# Reshaping an antibody Fv against a Bacteroidota NADH dehydrogenase

The starting design is an antibody Fv that sits over the last helix and C-terminal tail of its target, an NADH dehydrogenase from Bacteroidota (possibly one domain of it).

Target: MAEKIEITICLGSSCFSRGNGKALKAINAFLEENKLKDKVFFHGELCTGNCAKGPILKVEDKLYEEVDPDSVVEILNGVFGLV

Starting design: VH: QVQLQESGPGLVKPSETLSLTCTVSGGKMFEVGYHLGWIRQPPGKGLEWIGSIGRIGLANYNPSLKSRVTISVDTSKNQFSLKMNSMTAADTAVYYCARADRQYDKKGKYVRKPSFAYWGQGTLVTVSS VL: QSALTQPPSVSGAPGQRVAISCTGSSAIFGPNRIVHWYQQLPRTAPKLLIYGADDRPSGVPDRFSGSQSGTSASLVITGLQPEDEADYFCQSVSRRARIFVFGTGTKVTVL

Modelled complex:
Amino acid sequence: MAEKIEITICLGSSCFSRGNGKALKAINAFLEENKLKDKVFFHGELCTGNCAKGPILKVEDKLYEEVDPDSVVEILNGVFGLV
Amino acid sequence: QVQLQESGPGLVKPSETLSLTCTVSGGKMFEVGYHLGWIRQPPGKGLEWIGSIGRIGLANYNPSLKSRVTISVDTSKNQFSLKMNSMTAADTAVYYCARADRQYDKKGKYVRKPSFAYWGQGTLVTVSS
Amino acid sequence: QSALTQPPSVSGAPGQRVAISCTGSSAIFGPNRIVHWYQQLPRTAPKLLIYGADDRPSGVPDRFSGSQSGTSASLVITGLQPEDEADYFCQSVSRRARIFVFGTGTKVTVL
């Protein structure tokens, strides 16, 4: 029924210095803990032009700006319909 | 404008199964981030969340009701449903369907906990022989 | 266990200020204790009144506000009006238990 959800995290050096390395770890931990790896296509991209509003997380067509490990978890809870 | 409407029987006999449907119109039922939920209110009493379901079909249920509740989705009809087995007089209540999501606050920060911004009008279900 | 406790009732005269507390366990709701507030007029569905710390949906008068401190949150109504006579519920989530939780409810009476 549901296709895989595409999740993209900015891996550019500016977003990493702003905290996306920690967000990357939080996403991986979330997917592992909730057994959702097979429901997502999770990948990184080098980000250009948008890093000023970083860290950036993209879920399909929706951008989330200034994310941190806590807000990323809440975004993912919403994405998968978990309370 | 999004509207939710409950439908189903108003009277259920003890031990039987309640089946309710919520029809969503005027907007999208299934977006990333939506929680489609059922909440009930016994006459003169407070609100009790029954359960909710999201886009990929993951359901969450009130632990006190989990053993007898199923929530399902029919995307082709823009509907989601509640099935509750083994009804008793204690289950007499107004049943609401509702949709929750997370919103940004006035400072532009993502509010971490979902809120129910859209509610159906409610339907009274009486359990009586 | 997973409860949000509110006073059963509060009252005030028109123009006065009333406050409704909402208290829950920090072990269940986590440190930020964000709650949402709903107004339920007689024989109607609940309506979202305050979300997050103190945000009002479009159409909600600014005499309704939210506040938070440590172990509780409060809904504050200033300039109390007769049409504010209703039931009020707080609501949060327990992310650990994966549940929505409504408060016990408060009846506001306008004298």

Numbering is sequential along each chain and follows no antibody scheme. Heavy-chain V32 and I56 rest on a largely hydrophobic target patch that includes I5, V79 and F80. The target's tail, ending in L82 and V83, lies between the two chains, while heavy-chain R102 and light-chain R95 form salt bridges with target E74.

All structures, and the direction of every binding change, are computed predictions that no measurement has confirmed.

## 1. Heavy-chain I56L

Heavy-chain I56L is superior to the starting design by the score and is carried forward. In CDR-H2, isoleucine lies against target I5, K39 and F80, whereas leucine keeps F80 and reaches M1. Both are hydrophobic and equal in size, so the different branching probably suits this surface.

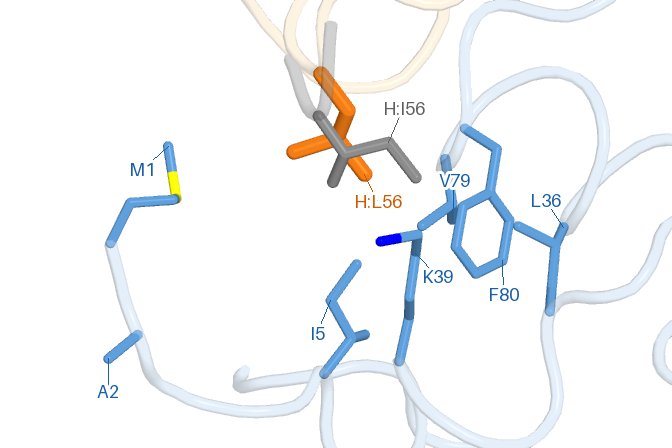
Heavy-chain I56L, with the old side chain gray, the new one orange, and target residues including M1, I5, K39 and F80 blue. The close-ups each come from a single predicted structure, whose polar contacts are dashed; the description keeps to bonds found in a majority of the models.

## 2. Heavy-chain I53Q and Y110E

With heavy-chain I53Q and Y110E, the candidate scores as inferior to the best design so far and is dropped. Position 53 in CDR-H2 only grazes target G81 with either residue. In CDR-H3, a tyrosine that brushes target E74 becomes a glutamate close to it. Repulsion between the acids is plausible, though neither mutation is tested alone.

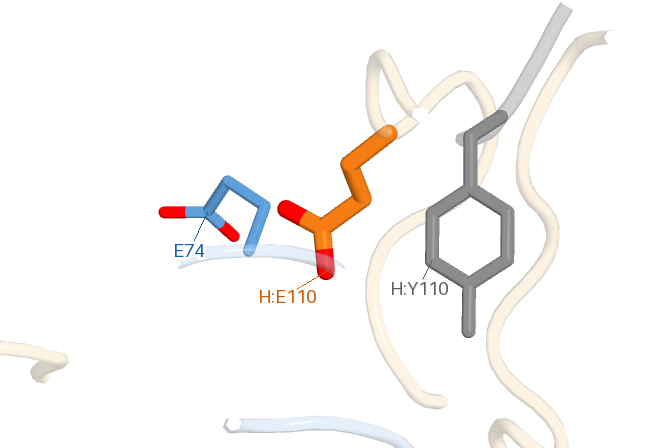
Heavy-chain Y110E beside target E74, with the old binder laid onto the new pose.

## 3. Heavy-chain G33V, G54P, N60G and R112I

Together, heavy-chain G33V, G54P, N60G and R112I are far inferior by the score and are discarded. Beforehand, G33 forms a backbone hydrogen bond with target G78, G54 skims target G81, N60 holds target V83, and R112 leans on target E74. The candidate cannot be placed reliably, so its contacts are unknown. Replacing glycines may strain the loops, but no single mutation can be blamed.

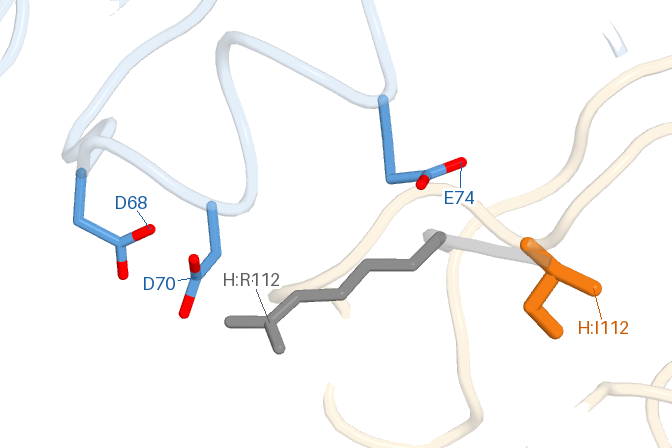
Heavy-chain R112I with target D68, D70 and E74.

## 4. Light-chain R98L and F100Y

The score rates light-chain R98L with F100Y far inferior, and neither is kept. In CDR-L3, R98 hydrogen-bonds to target N34, N77 and the V83 backbone, while F100 touches target V83. Leucine's side chain cannot make those bonds, and tyrosine adds a hydroxyl near a hydrophobic group. Either could matter, but there is no dependable pose to check.

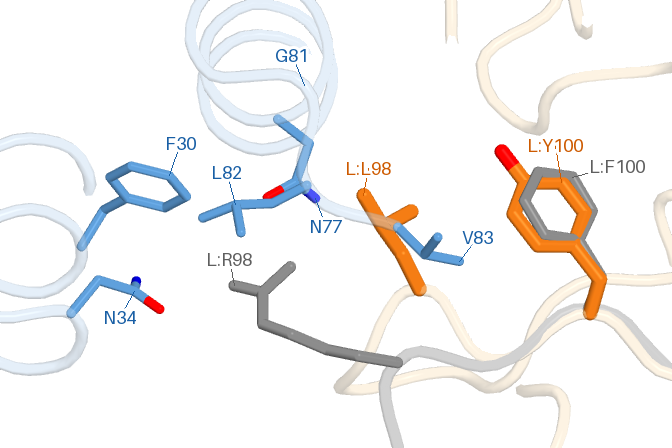
Light-chain R98L and F100Y laid onto the earlier design's pose, near target N34, N77, L82 and V83.

## 5. Light-chain V93N

Light-chain V93N scores about level with the best design so far and is not adopted. Asparagine contacts target V83 from CDR-L3 as valine does, and heavy-chain E31 gains a salt bridge to target K62. The site seems to tolerate a polar residue of similar size.

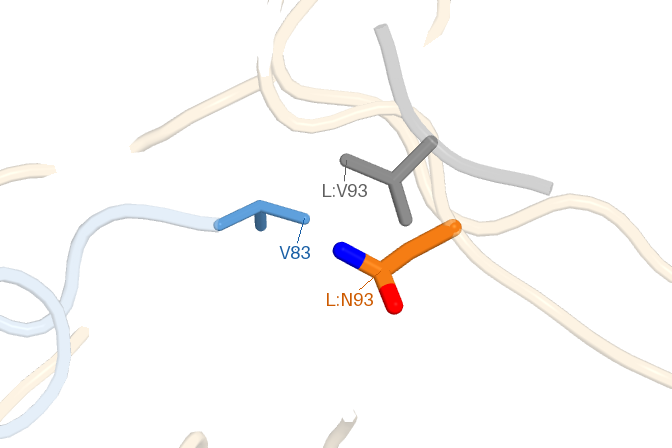
Light-chain V93N beside target V83.

## 6. Heavy-chain R55V and light-chain S94D

Pairing heavy-chain R55V with light-chain S94D is superior by the score, and both are carried forward. Position 55 in CDR-H2 trades a salt bridge with target E60 for hydrophobic contact with target I5 and F80. Heavy-chain V32 also reaches I5, and the backbone bond of heavy-chain G33 moves from target G78 to V79.

Light-chain position 94 makes no lasting target contact in either form. Better coverage of the hydrophobic patch is a likely explanation, although the mutations are not separated.

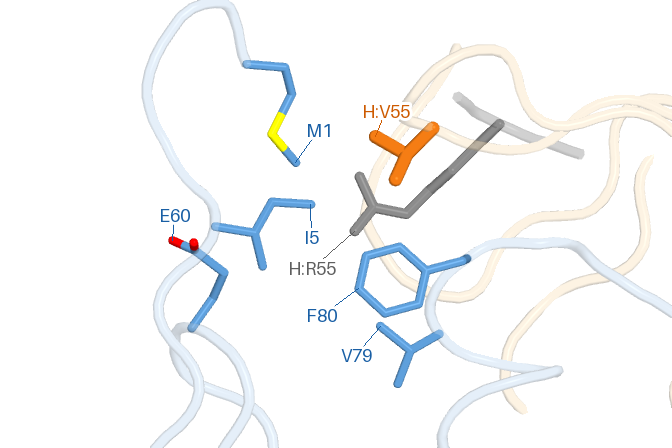
Heavy-chain R55V with target I5, E60, V79 and F80.

## 7. Heavy-chain V111Y and light-chain V93A

Heavy-chain V111Y plus light-chain V93A proves inferior by the score and is set aside. Position 111 in CDR-H3 has no stable target contact before or after. Alanine in CDR-L3 scarcely reaches target V83, which valine rests against, so looser packing around the tail may contribute.

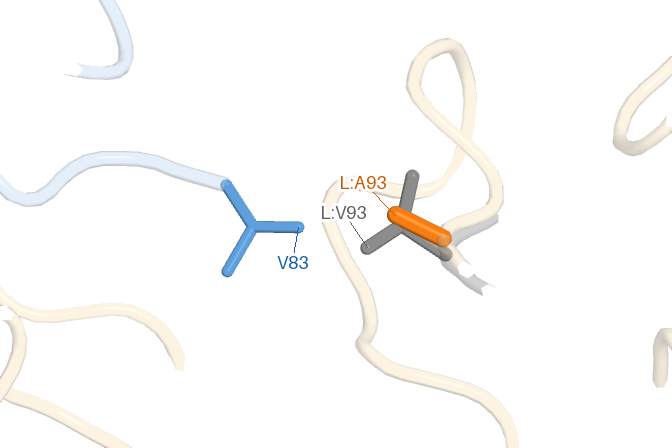
Light-chain V93A next to target V83.

## 8. Heavy-chain R102F

By the score, heavy-chain R102F is inferior, and the best design so far stands. This CDR-H3 arginine sits near the like charge of target K62, whereas phenylalanine lies on target Y64, G78 and V79. That looks favorable, so the local contacts do not explain the result, though heavy-chain Y110 does lose target I75.

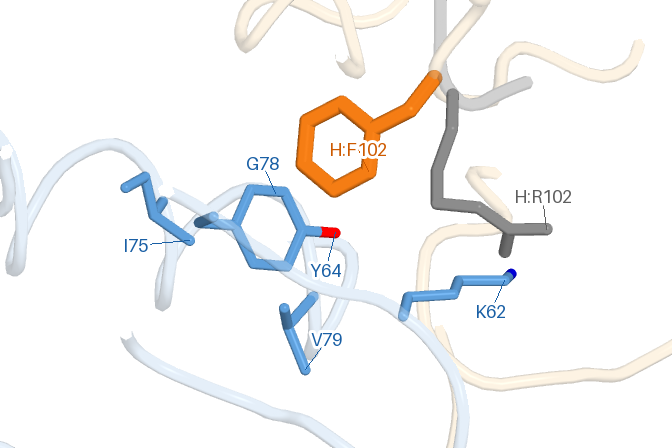
Heavy-chain R102F among target K62, Y64, I75, G78 and V79.

## 9. Heavy-chain P114L

The candidate with heavy-chain P114L is inferior by the score and is not retained. Neither residue steadily touches the target, yet contacts shift elsewhere. Heavy-chain R112 gains bonds to target E74 and L82, while heavy-chain V32, G33 and H35 lose interactions with target I5, V79 and L82, respectively. Removing proline may reshape CDR-H3 at the expense of CDR-H1.

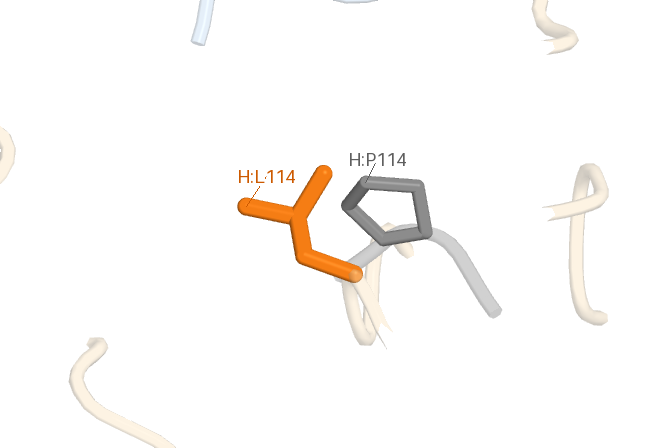
Heavy-chain P114L, with no target residue close enough to draw.

## 10. Heavy-chain S52Y

Heavy-chain S52Y comes out far inferior by the score and is rejected. The small CDR-H2 serine only skims target G81 and V83. Tyrosine presses on V83, but heavy-chain W49 loses that residue and CDR-H1 loses contacts with target I5 and V79. The ring probably crowds the tail's pocket.

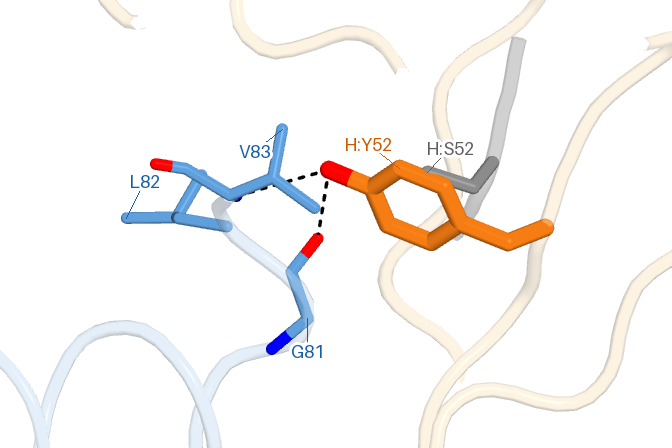
Heavy-chain S52Y with target G81, L82 and V83.

## 11. Heavy-chain N60L, R102F, V111Y and P114L

Combining heavy-chain N60L, R102F, V111Y and P114L is superior by the score, making this the best design so far. L60 gives up a hydrogen bond to the target's V83 backbone and lies against both L82 and V83. F102 leaves target K62 for I75, G78 and V79. L114 now reaches target V83, while Y111 still makes no stable contact.

R102F and P114L are each inferior alone, as is V111Y alongside light-chain V93A. The mutations may support one another around the helix and tail, or N60L may outweigh the others. Without a candidate isolating it, the credit stays with the set.

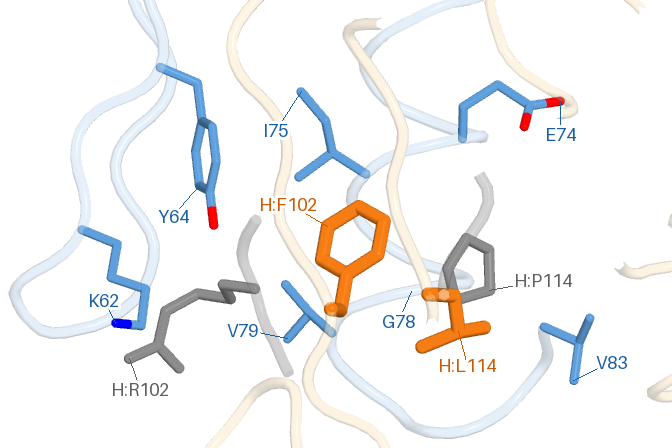
Heavy-chain R102F and P114L with target residues including K62, I75, G78, V79 and V83.

## 12. Light-chain N32R

The score is essentially unchanged by light-chain N32R, which is left out. Asparagine in CDR-L1 only brushes target E74, and arginine finds no lasting partner. A positive charge near an acid does not guarantee a salt bridge.

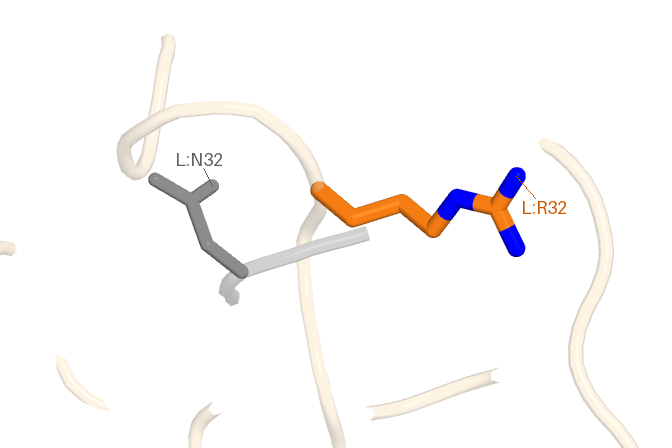
Light-chain N32R, with the old binder laid onto the new pose and no target residue near enough to draw.

## 13. Heavy-chain Y34Q and Q103L

Heavy-chain Y34Q with Q103L is far inferior by the score, so both are dropped. Position 34 in CDR-H1 has no steady target contact either way, while L103 in CDR-H3 newly meets target Y64 and I75. However, the pose shifts and heavy-chain G33 loses its backbone bond to target V79. The tyrosine may support the loops from within, or the leucine may pull the binder out of register.

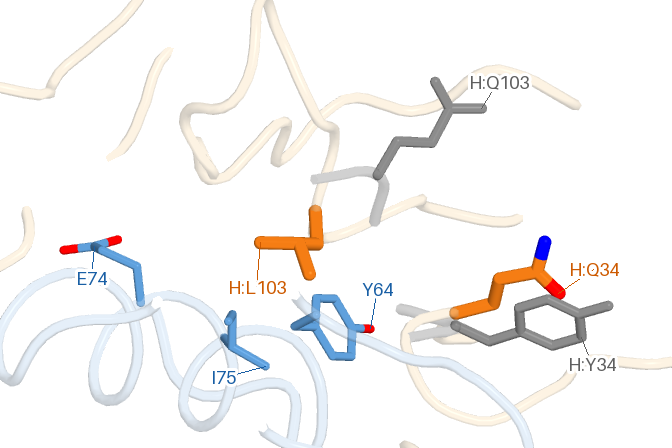
Heavy-chain Q103L and Y34Q with target Y64, E74 and I75.

## 14. Heavy-chain L56I, L58F, L60V and F102L

A candidate bearing heavy-chain L56I, L58F, L60V and F102L scores as far inferior and goes no further. Position 56 loses target I5, while F58 keeps target L36 and L82. V60 hardly reaches the tail, and L102 retains only target G78. All the replacements are hydrophobic, which suggests that reach and shape matter as well as chemical class.

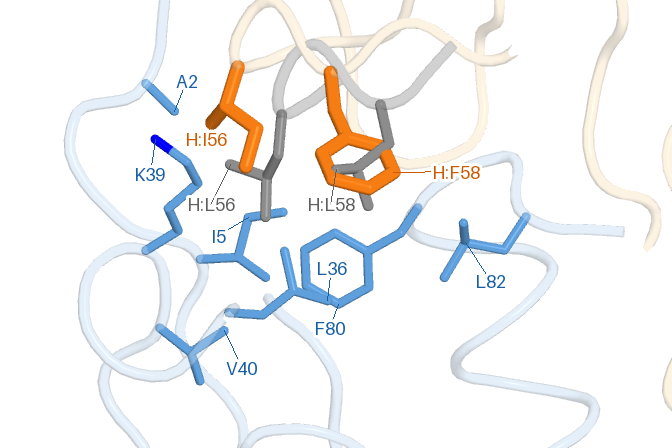
Heavy-chain L56I and L58F near target I5, L36, K39, F80 and L82.

## 15. Heavy-chain G57R

Heavy-chain G57R roughly ties the best design so far by the score, and glycine stays. Neither residue engages the target steadily, so this CDR-H2 position appears to have room for a long side chain but nothing to offer it.

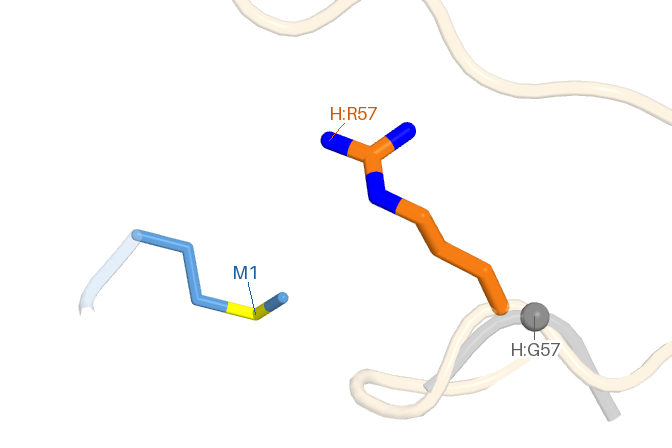
Heavy-chain G57R with target M1.

## 16. Heavy-chain G54S

The score places heavy-chain G54S as far inferior, and it is discarded. Glycine in CDR-H2 lightly touches target F80 and G81. Serine adds a hydrogen bond to the F80 backbone, but heavy-chain H35 loses target V83 and heavy-chain L58 loses target L82. Even a small side chain may distort this turn, consistent with the earlier set containing G54P.

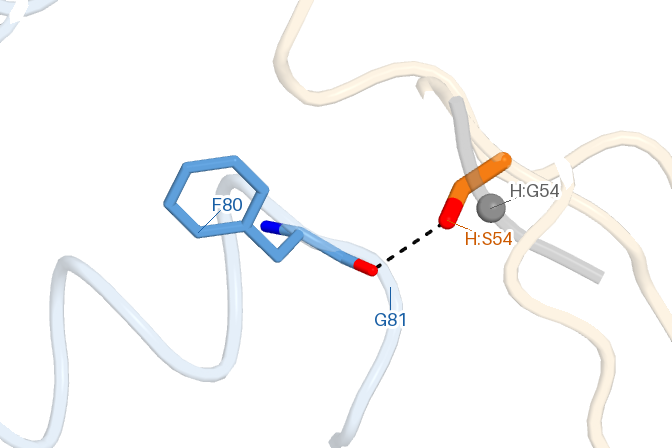
Heavy-chain G54S beside target F80 and G81.

## 17. Heavy-chain L58Y

Heavy-chain L58Y is far inferior by the score, so leucine remains. From CDR-H2, leucine spans target L36 and L82, whereas tyrosine keeps only L36. Heavy-chain R112 also loses its bond to the target's V83 backbone. The larger, more polar ring may unseat the tail.

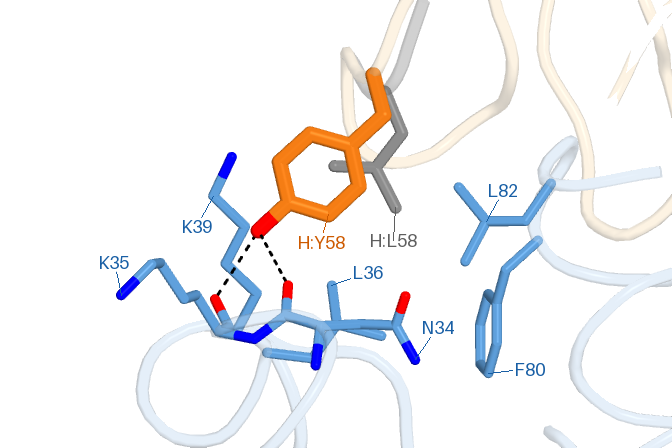
Heavy-chain L58Y among target residues including L36, K39, F80 and L82.

## 18. Heavy-chain Y104F

With heavy-chain Y104F, the candidate is far inferior by the score and is not kept. Both rings lie on target Y64 and I75 from CDR-H3, so direct contacts do not explain the drop. Heavy-chain V32 loses target K62, and heavy-chain R112 loses its bond to the target's E74 backbone, hinting that the hydroxyl helps organize the loops.

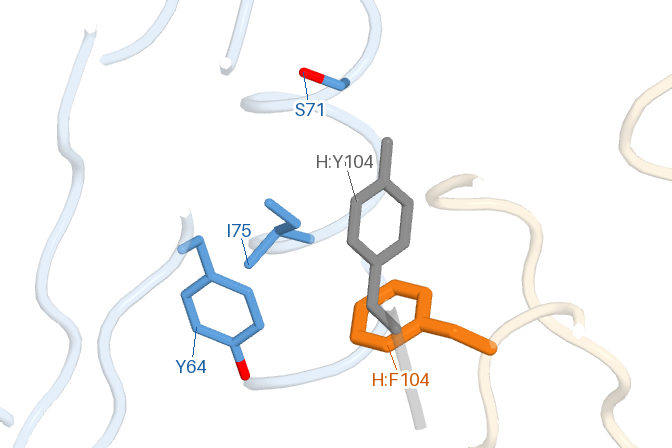
Heavy-chain Y104F with target Y64, S71 and I75.

## The final design and what the target favors

Candidate 11 is the best overall. It carries heavy-chain R55V, I56L, N60L, R102F, V111Y and P114L, plus light-chain S94D. It is far superior to the start by the score, and its interface is predicted with moderate confidence.

Final design: VH: QVQLQESGPGLVKPSETLSLTCTVSGGKMFEVGYHLGWIRQPPGKGLEWIGSIGVLGLALYNPSLKSRVTISVDTSKNQFSLKMNSMTAADTAVYYCARADFQYDKKGKYYRKLSFAYWGQGTLVTVSS VL: QSALTQPPSVSGAPGQRVAISCTGSSAIFGPNRIVHWYQQLPRTAPKLLIYGADDRPSGVPDRFSGSQSGTSASLVITGLQPEDEADYFCQSVDRRARIFVFGTGTKVTVL

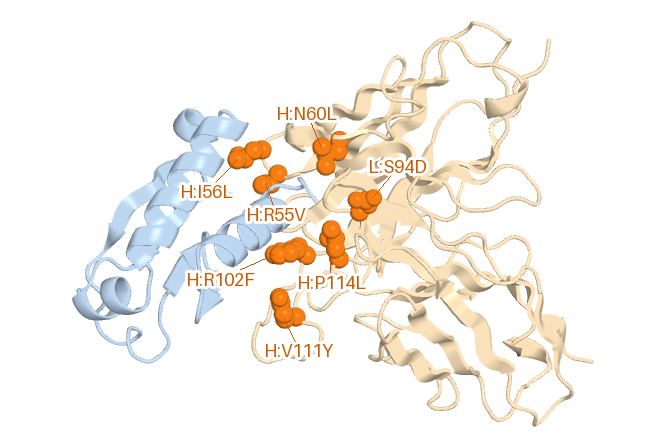
The final complex, with the target pale blue, the binder pale orange and side chains that differ from the start as orange spheres.

The predictions favor closely fitted hydrophobic side chains. Heavy-chain V32, V55 and L56 cover the target patch around I5, V79 and F80. Leucines at heavy-chain 58, 60 and 114, with light-chain V93 and F100, enclose the target's L82 and V83. The rings of heavy-chain F102 and Y104 cover the area around target I75. F102 and L114 are favored only within the combination that introduces them together.

Polar contacts border this core. Heavy-chain R112 and light-chain R95 pair with target E74, light-chain R98 bonds to target N77, and heavy-chain G33 meets the target's V79 backbone.

The predictions also favor keeping heavy-chain 54 as glycine, 52 small and 104 as tyrosine. They disfavor tyrosine at heavy-chain 58 and, less certainly because the mutations come in groups, an acid near target E74 or shorter side chains around the tail. An added contact tends not to help when the rest of the interface loosens to accommodate it.